The surface in question is a patch of short strands and adjoining loops on thiamine diphosphokinase from an Opitutae bacterium, where charged side chains lie among hydrophobic ones. The binder is an antibody Fv.

Target sequence: MSFRKALLVMGGEPPSEESLLWRREEADISIGVDAGWLSFRHADIFPDVLIGDLDSWGGEESRDDIPKEVEFIEVNEQDSTDFQKALDYLKKYPNLTEIIILGGLGMRTDHLFTNFLIACSVDSDLVIIFDSEKEWIRRVTSNTKLKIIGQEGATVSLLPITCCNSVKTAGLKWEIENQVLSGVESFSQSNLCISNEAWISVESGSLLVILQK

Starting binder: VH: DVQLQESGPSLVKPSQTLSLTCSVTGDSSTSGLYSWIRKFPGNRLEYMGYVLGNGRTFYNPSLKSRISITRDTSKNQYYLDLNSVTTEDTATYYCANPGLEYWGQGTLVTVSA VL: DIVLTQSPATLSVTPGNSVSLSCRASQSVGFNLHWYQQKSHESPRLLIKFASQLLSGIPSRFSGSGSGTDFTLSINSVETEDFGMYFCQQPSPNLDTFGGGTKLEIK

Structure prediction before any mutation:
Amino acid sequence: MSFRKALLVMGGEPPSEESLLWRREEADISIGVDAGWLSFRHADIFPDVLIGDLDSWGGEESRDDIPKEVEFIEVNEQDSTDFQKALDYLKKYPNLTEIIILGGLGMRTDHLFTNFLIACSVDSDLVIIFDSEKEWIRRVTSNTKLKIIGQEGATVSLLPITCCNSVKTAGLKWEIENQVLSGVESFSQSNLCISNEAWISVESGSLLVILQK
Amino acid sequence: DVQLQESGPSLVKPSQTLSLTCSVTGDSSTSGLYSWIRKFPGNRLEYMGYVLGNGRTFYNPSLKSRISITRDTSKNQYYLDLNSVTTEDTATYYCANPGLEYWGQGTLVTVSA
Amino acid sequence: DIVLTQSPATLSVTPGNSVSLSCRASQSVGFNLHWYQQKSHESPRLLIKFASQLLSGIPSRFSGSGSGTDFTLSINSVETEDFGMYFCQQPSPNLDTFGGGTKLEIK
């Protein structure tokens, strides 16, 4: 038996109840990270796993409310983020293909940027998506070419986290044909989807594609 | 095989609204970007703006207070309204499909008292 | 706005000779530079997209080169039907802009 999709819910801008329930139904495993637990509780459901330090989000009085079915992984050290710890936990599932992150946006800039760096350090075969009401963000690697459907008129930005070689696009207003994107010298900010079907690929590196909803 | 045709008045008085229609054939399944461009006397081209299949628009900042671009998907038509025209709006007006690959024939609009 | 500067403004040539037309961008456009021909009483015709990609049906005597800020349209052995205006264009999502044009005329 193998899990293919994971849902992580973090403590940033909380998802709507509808979005959370839909993503949970789709996932093989769900993890509440720190205050992301509260999003599950607001929807009157539980994650499969809770990772975090109860003190950091005011959850210590709630310890008795954690059902036995929930695997609680209490984290006491501060040498890595709880997001990193959740990603490390998921390594026990070698057939995982996709990680969806809710509540991973809309926080302090230093936390947000760190989350992007951490997400780009993960196995290049994984599809990593940050989802929210305002933005949809997907990591693109050589192993995870991106196809965007039904988003004509959407603003799309291509931001390299590492140097990305042979970046190619189709269906955008400003096309990139076999070019290098590096974070300090080149990127594509506020590009536009102009076709019902758009494609973005790289031959190496980690690229974040940010779609404004 | 995409064909575009501009239509509308050839003479408009100052302070009035210039209204043009772009009729598109041979591309009814495309939901792409359609643009308006004008060419002034002296061969200067100016991009005016676009409309997408979902109705979203972009307007050249120099025209933003006066321009409106709309579409009727049932008729496969695109419309340009330019308000409060002056003699400096005298130009040949073109519509174009995505990527500006196919342009209409152009329609000369003269703004004169 | 990205300014495209075309030179020369007018180029006189005897049929059979070769010419090159220049387009310079005020900032890098990568390969996002397109070339159009407009003959008298006609609409613009796309010749070359992405600096060097010749469209189907365009004679092979036309070619394009360049990247970044400096671009060239070349016509080998100019024919009488080649006379007219030539424009470069860039499709930035912030605002499409056109060059001022080069008039190719018979000497």

Positions are counted sequentially along each chain, not by an antibody numbering scheme. Each design is built on and compared with the best one so far, called the template. All structures and outcomes here are model predictions, and none comes from an experiment.

## Design 1: light 93 and 96

Which way does binding move with light P to Y at position 93 and D to S at position 96?

Predicted binding deteriorates, so the starting binder remains the template. CDR-L3 trades a rigid proline for an aromatic ring and gives up a negative charge. Neither binder is placed reliably on the target, so contacts cannot explain the difference.

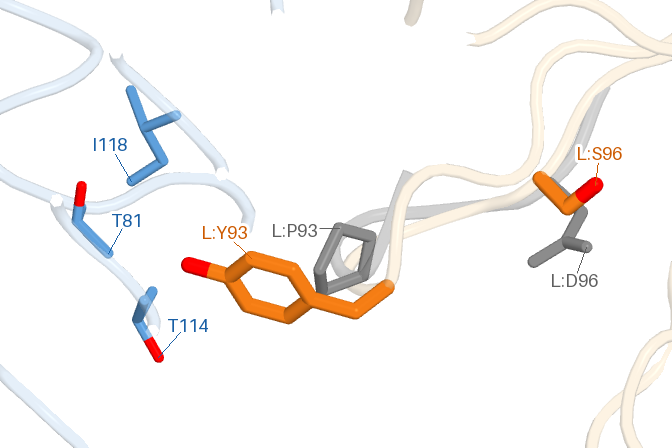
Light P to Y at position 93 and D to S at position 96 are overlaid near target T81, T114 and I118, with old side chains gray, new ones orange and target residues blue. Only one of the repeated predictions is pictured each time, with dashes for its possible hydrogen bonds; some don't hold up in repeat predictions, and the text doesn't count them.

## Design 2: heavy 31, light 96

Do heavy S to N at position 31 and light D to W at position 96 improve recognition of the target?

No, modelled recognition worsens, and both are dropped. CDR-H1 gains an amide and CDR-L3 a bulky ring, but the binder's position is still too uncertain to suggest a cause.

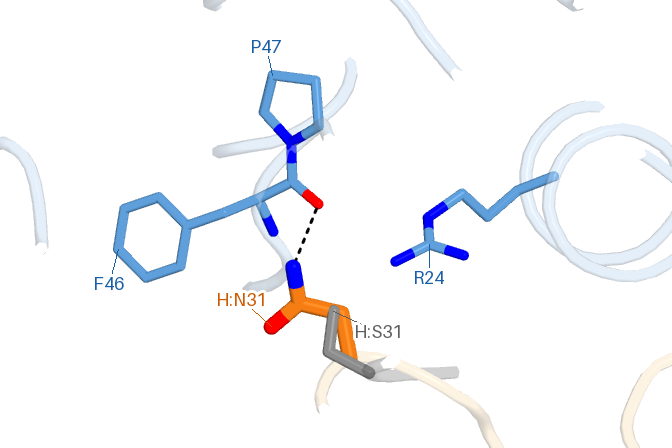
Heavy S to N at position 31 is overlaid near target R24, F46 and P47.

## Design 3: heavy 52, light 29

True or false: heavy L to A at position 52 with light V to T at position 29 strengthens binding?

True, predicted binding improves, and this design becomes the template. The binder now takes a definite position, with heavy A52 in CDR-H2 against target G153 and light T29 in CDR-L1 against target W174. The smaller alanine may let its loop approach the target strand, while threonine adds polarity at about valine's size. Neither replacement can be credited alone.

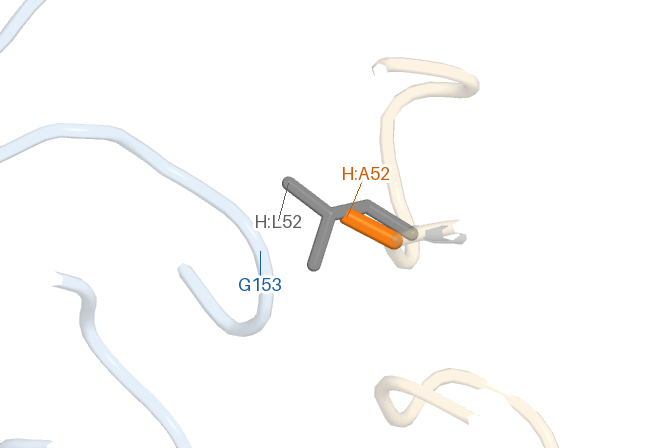
Heavy L to A at position 52 is overlaid beside target G153.

## Design 4: light 32, 92, 93 and 96

Can light N to L at position 32, S to M at position 92, P to G at position 93 and D to L at position 96 be regarded as beneficial?

No, they are predicted to be highly detrimental, and none is kept. In the template, light N32, S92 and P93 gather around target W174. Light N32 also hydrogen-bonds to the backbone of target E175, while target K173 forms a hydrogen bond with the light S92 backbone and a salt bridge with light D96.

The new design has no dependable placement. Leucines cannot supply those polar side-chain bonds, and glycine may loosen CDR-L3, so several causes are plausible.

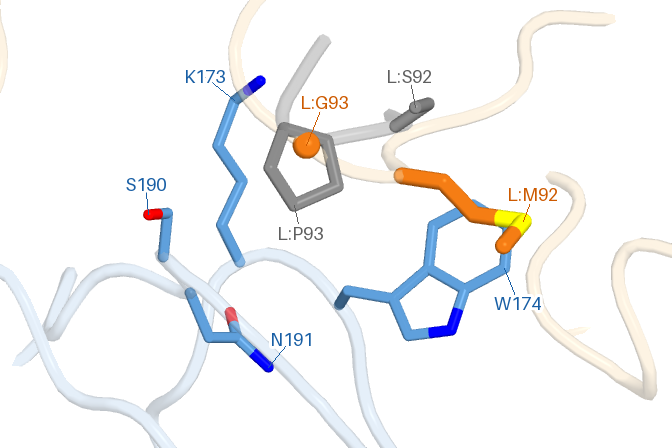
Light P to G at position 93 and S to M at position 92 are overlaid near target K173, W174, S190 and N191.

## Design 5: heavy 53 and 56

Do heavy G to K at position 53 and R to L at position 56 compromise binding?

Yes, computed binding is severely compromised, and the template stands. In CDR-H2, heavy G53 grazes target E152 and heavy R56 hydrogen-bonds to target T155. With the replacements, the binder's position becomes uncertain. Leucine cannot make that bond and lysine may fit poorly, but their effects cannot be separated.

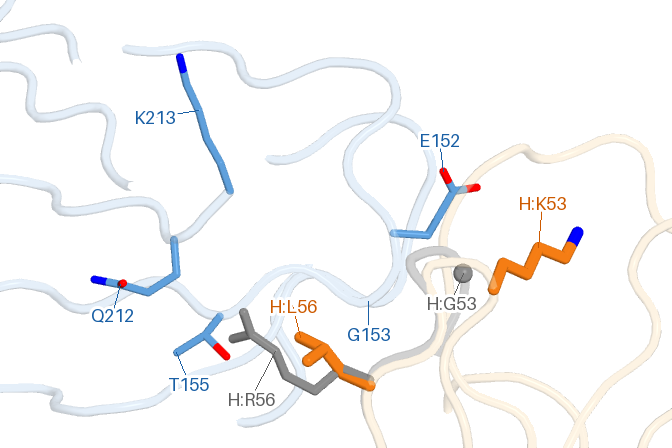
Heavy R to L at position 56 and G to K at position 53 are overlaid near target E152, G153 and T155.

## Design 6: heavy 50, 54 and 98, light 50

In which direction does binding shift with heavy Y to R at position 50, N to Q at position 54 and P to L at position 98, plus light F to A at position 50?

Predicted binding deteriorates sharply, so the set is discarded. The template rests heavy Y50 on target L192, heavy P98 on target I194 and light F50 on target E175, while heavy N54 skims target E152 to A154. No reliable complex emerges afterward. Losing the aromatic packing surfaces is one possible reason.

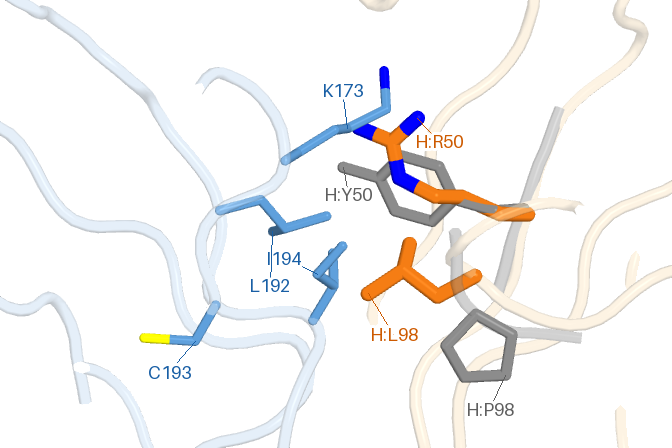
Heavy P to L at position 98 and Y to R at position 50 are overlaid near target K173, L192 and I194.

## Design 7: light 31

Does light F to I at position 31 confer better recognition?

Yes, modelled recognition improves, and the replacement enters the template. This CDR-L1 position lies against target E177 both before and after. The compact, branched isoleucine may fit better than a ring, but the contacts do not explain the gain. Hydrogen bonds actually disappear, from heavy R56 to target T155 and from the backbones of light P91 and S92 to target K173.

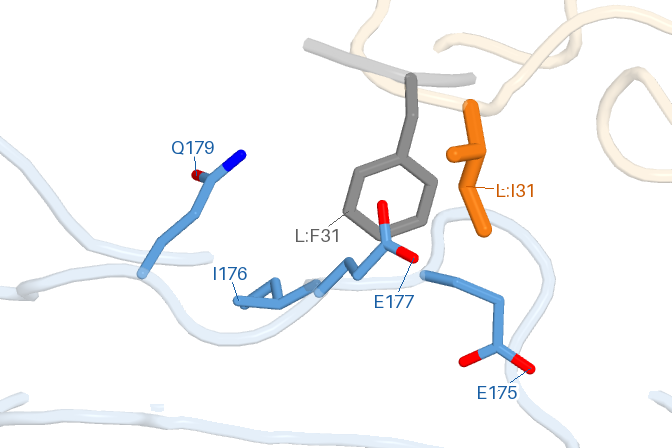
Light F to I at position 31 is shown with target E175, I176, E177 and Q179.

## Design 8: heavy 52 and 53, light 32 and 50

Is it true that binding strengthens with heavy A to S at position 52 and G to S at position 53, plus light N to V at position 32 and F to N at position 50?

It is false; predicted binding gets much weaker, and the template is unchanged. Heavy A52 and G53 only brush target G153, whereas light N32 and F50 both press on target E175, with N32 also bonding to its backbone and touching target W174. The new design cannot be placed with confidence. Valine's lack of an amide and the missing ring are plausible causes, though the serines may contribute.

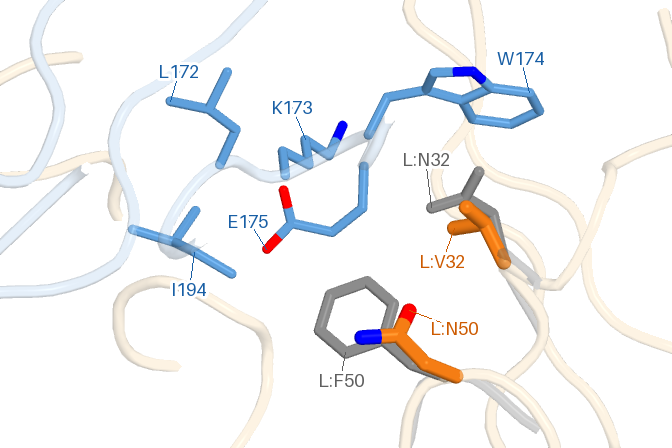
Light N to V at position 32 and F to N at position 50 are overlaid near target K173, W174 and E175.

## Design 9: heavy 31 and 98, light 31 and 32

Are heavy S to G at position 31 and P to A at position 98, with light I to N at position 31 and N to K at position 32, beneficial for engaging the target?

No, the computed effect is strongly detrimental, and all are set aside. In the template, heavy S31 sits at the fringe of target E152 and G153, and heavy P98 just reaches target I194. The firmer contacts are light I31 on target E177 and light N32 on target W174 and E175. That casts suspicion on the light-chain replacements, but there is no trustworthy new arrangement to inspect.

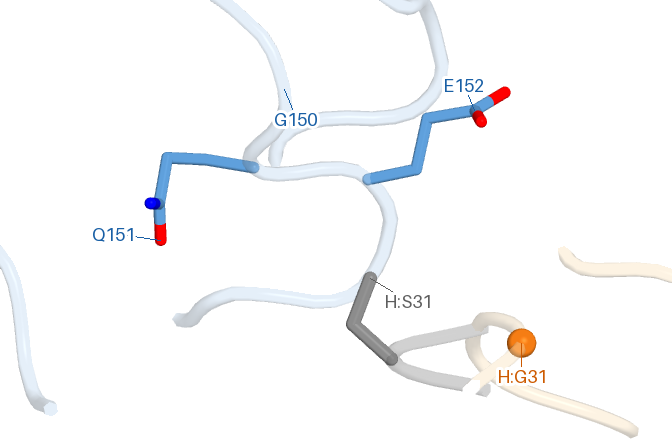
Heavy S to G at position 31 is overlaid near target G150, Q151 and E152.

## Design 10: heavy 98, light 32

Is binding compromised by just heavy P to A at position 98 and light N to K at position 32?

Yes, predicted binding suffers badly, and the template stays. The binder again lacks a settled position, even with light I31 and heavy S31 intact. Heavy P98 has only a glancing contact with target I194 to lose. Lysine, being longer and charged, probably cannot reproduce the bond from light N32 to the target E175 backbone, although this pair alone cannot assign blame.

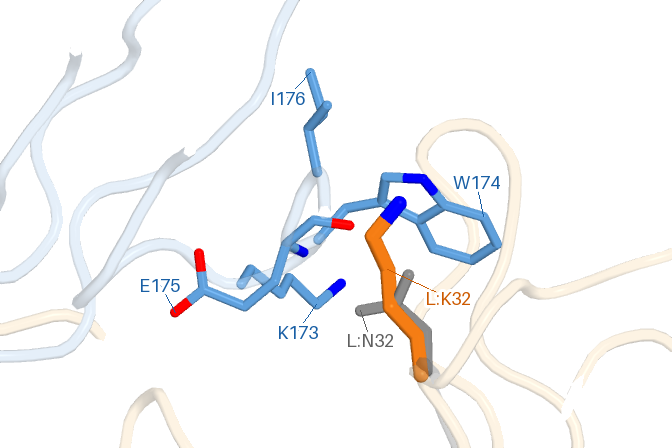
Light N to K at position 32 is overlaid near target K173, W174 and E175.

## Design 11: heavy 98, light 51

Which way does binding go with heavy P to A at position 98 and light A to R at position 51?

Predicted binding improves, and both replacements join the template. Light A51 in CDR-L2 has no lasting contact, but arginine reaches target E177 and forms a salt bridge. Heavy A98 in CDR-H3 settles onto target I194. Elsewhere, heavy L33 meets target G153, heavy N54 hydrogen-bonds to the target K213 backbone, and light I31 reaches target E175.

The charge pairing is a plausible source of the gain, though it is not tested alone. Since heavy A98 is tolerated here, light K32 is the likelier problem in design 10.

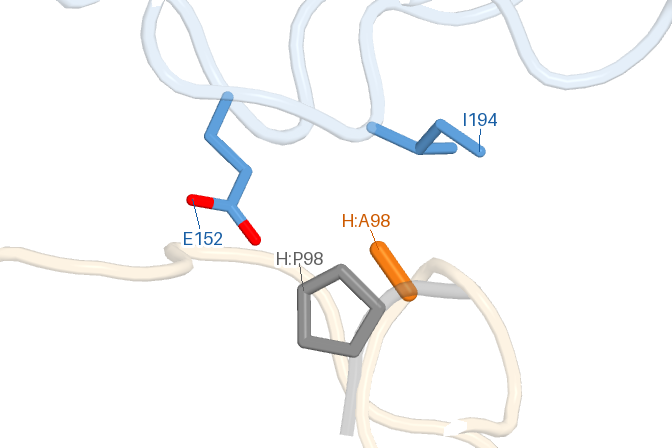
Heavy P to A at position 98 is shown with target E152 and I194.

## Design 12: heavy 31, light 32

Is the target better recognized with heavy S to D at position 31 and light N to F at position 32?

No, modelled recognition is far worse, and neither is retained. Heavy S31 lies against target E152, where aspartate could be repelled. Phenylalanine cannot replace the hydrogen bond from light N32 to the target E175 backbone, and it may crowd target W174. Either could explain why the binder loses its clear placement.

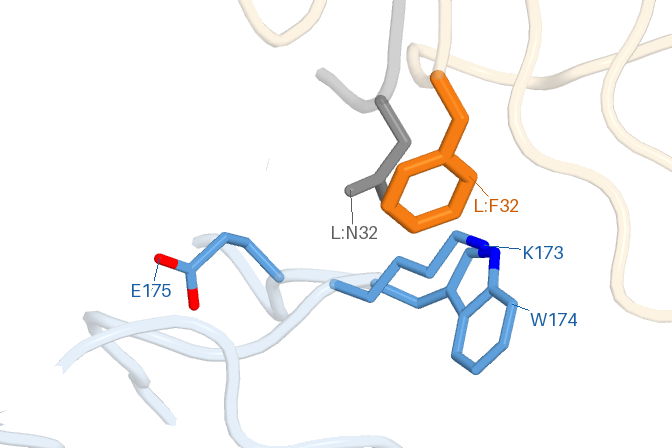
Light N to F at position 32 is shown with target K173, W174 and E175.

## Design 13: heavy 34, 53 and 58, light 50

True or false: binding strengthens with heavy Y to W at position 34, G to Y at position 53 and F to M at position 58, plus light F to Y at position 50?

True, computed binding improves, making this the template. Light Y50 keeps the ring's packing against target K173 and E175, gives up target I194, and hydrogen-bonds to the backbones of target L172 and K173, presumably through its added hydroxyl. Heavy Y53 covers target G153 and A154, where glycine has no steady contact.

Heavy R56 gains a hydrogen bond to the target G153 backbone, while heavy N54 loses its bond to target K213. Heavy positions 34 and 58 make no persistent target contact before or after, so the new tyrosines seem the likelier contributors, though neither is isolated.

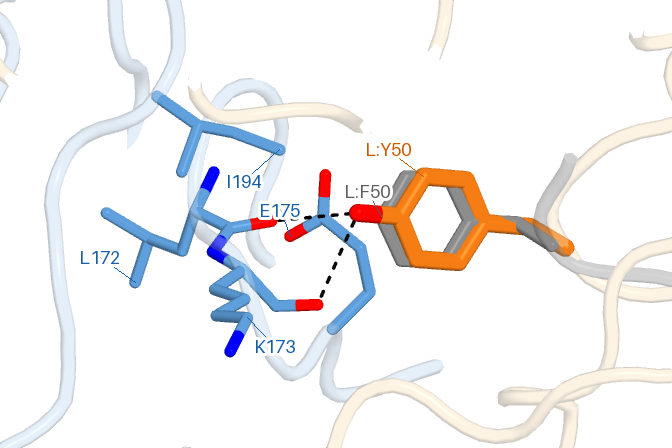
Light F to Y at position 50 is shown with target L172, K173, E175 and I194.

## Design 14: heavy 56

Can heavy R to Y at position 56 be counted as beneficial?

No, it is predicted to be detrimental, so arginine stays. Tyrosine loses the bond to the target G153 backbone and only grazes target T155. Heavy Y53 also comes off target G153 and A154, suggesting that the replacement unsettles nearby CDR-H2 packing. A new backbone hydrogen bond between heavy G32 and target E152 apparently does not compensate.

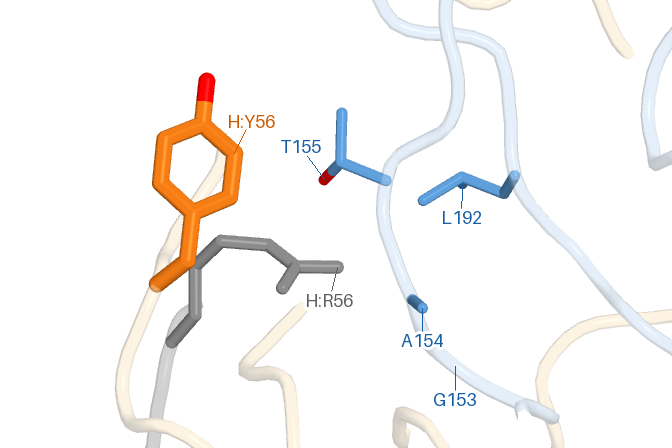
Heavy R to Y at position 56 is shown with target G153, A154, T155 and L192.

## Design 15: light 51 and 91

Do light R to I at position 51 and P to L at position 91 compromise binding?

Yes, expected binding falls steeply, and the template is kept. Light R51 pairs with target E177, and light P91 nestles against target K173 and W174. Isoleucine cannot form the salt bridge, and leucine may reshape CDR-L3. The resulting complex is too uncertain to show which matters more.

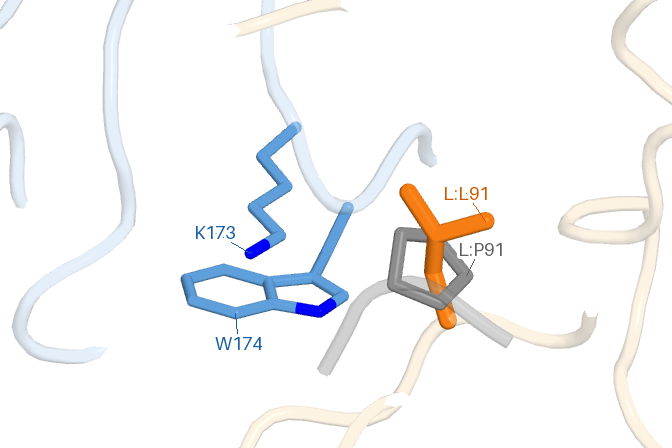
Light P to L at position 91 is overlaid near target K173 and W174.

## What does this target want from a binder?

Design 13 is the best overall, with a confidently modelled interface and far better predicted binding than the start. It carries the replacements from designs 3, 7, 11 and 13.

Final binder: VH: DVQLQESGPSLVKPSQTLSLTCSVTGDSSTSGLWSWIRKFPGNRLEYMGYVAYNGRTMYNPSLKSRISITRDTSKNQYYLDLNSVTTEDTATYYCANAGLEYWGQGTLVTVSA VL: DIVLTQSPATLSVTPGNSVSLSCRASQSTGINLHWYQQKSHESPRLLIKYRSQLLSGIPSRFSGSGSGTDFTLSINSVETEDFGMYFCQQPSPNLDTFGGGTKLEIK

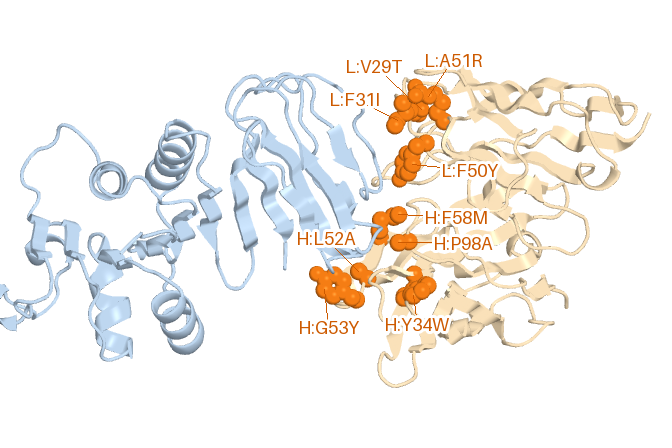
The whole final complex shows the target in pale blue and the binder in pale orange, with side chains that differ from the start as orange spheres.

The predictions favor a light chain that grips the target from L172 to E177. Light D96 and R51 offer opposite charges to target K173 and E177, respectively. The short amide of light N32 and the hydroxyl-bearing ring of light Y50 bond to the target backbone. Compact light T29, P91, S92 and P93 surround target W174, and isoleucine is preferred to phenylalanine at light 31.

On the heavy chain, they favor hydrophobic or aromatic packing from L33 and Y50 on target L192 and from Y53 on target G153 and A154. Small heavy A98 rests on target I194, and heavy R56 donates a hydrogen bond to the target G153 backbone.

The predictions argue against tyrosine at heavy 56 and, less directly, against removing the salt bridges, the CDR-L3 prolines or the ring at position 50 of either chain. The most repeated warning concerns light N32: every design that puts a hydrophobic or charged residue there is predicted to bind far worse, although each also carries other replacements.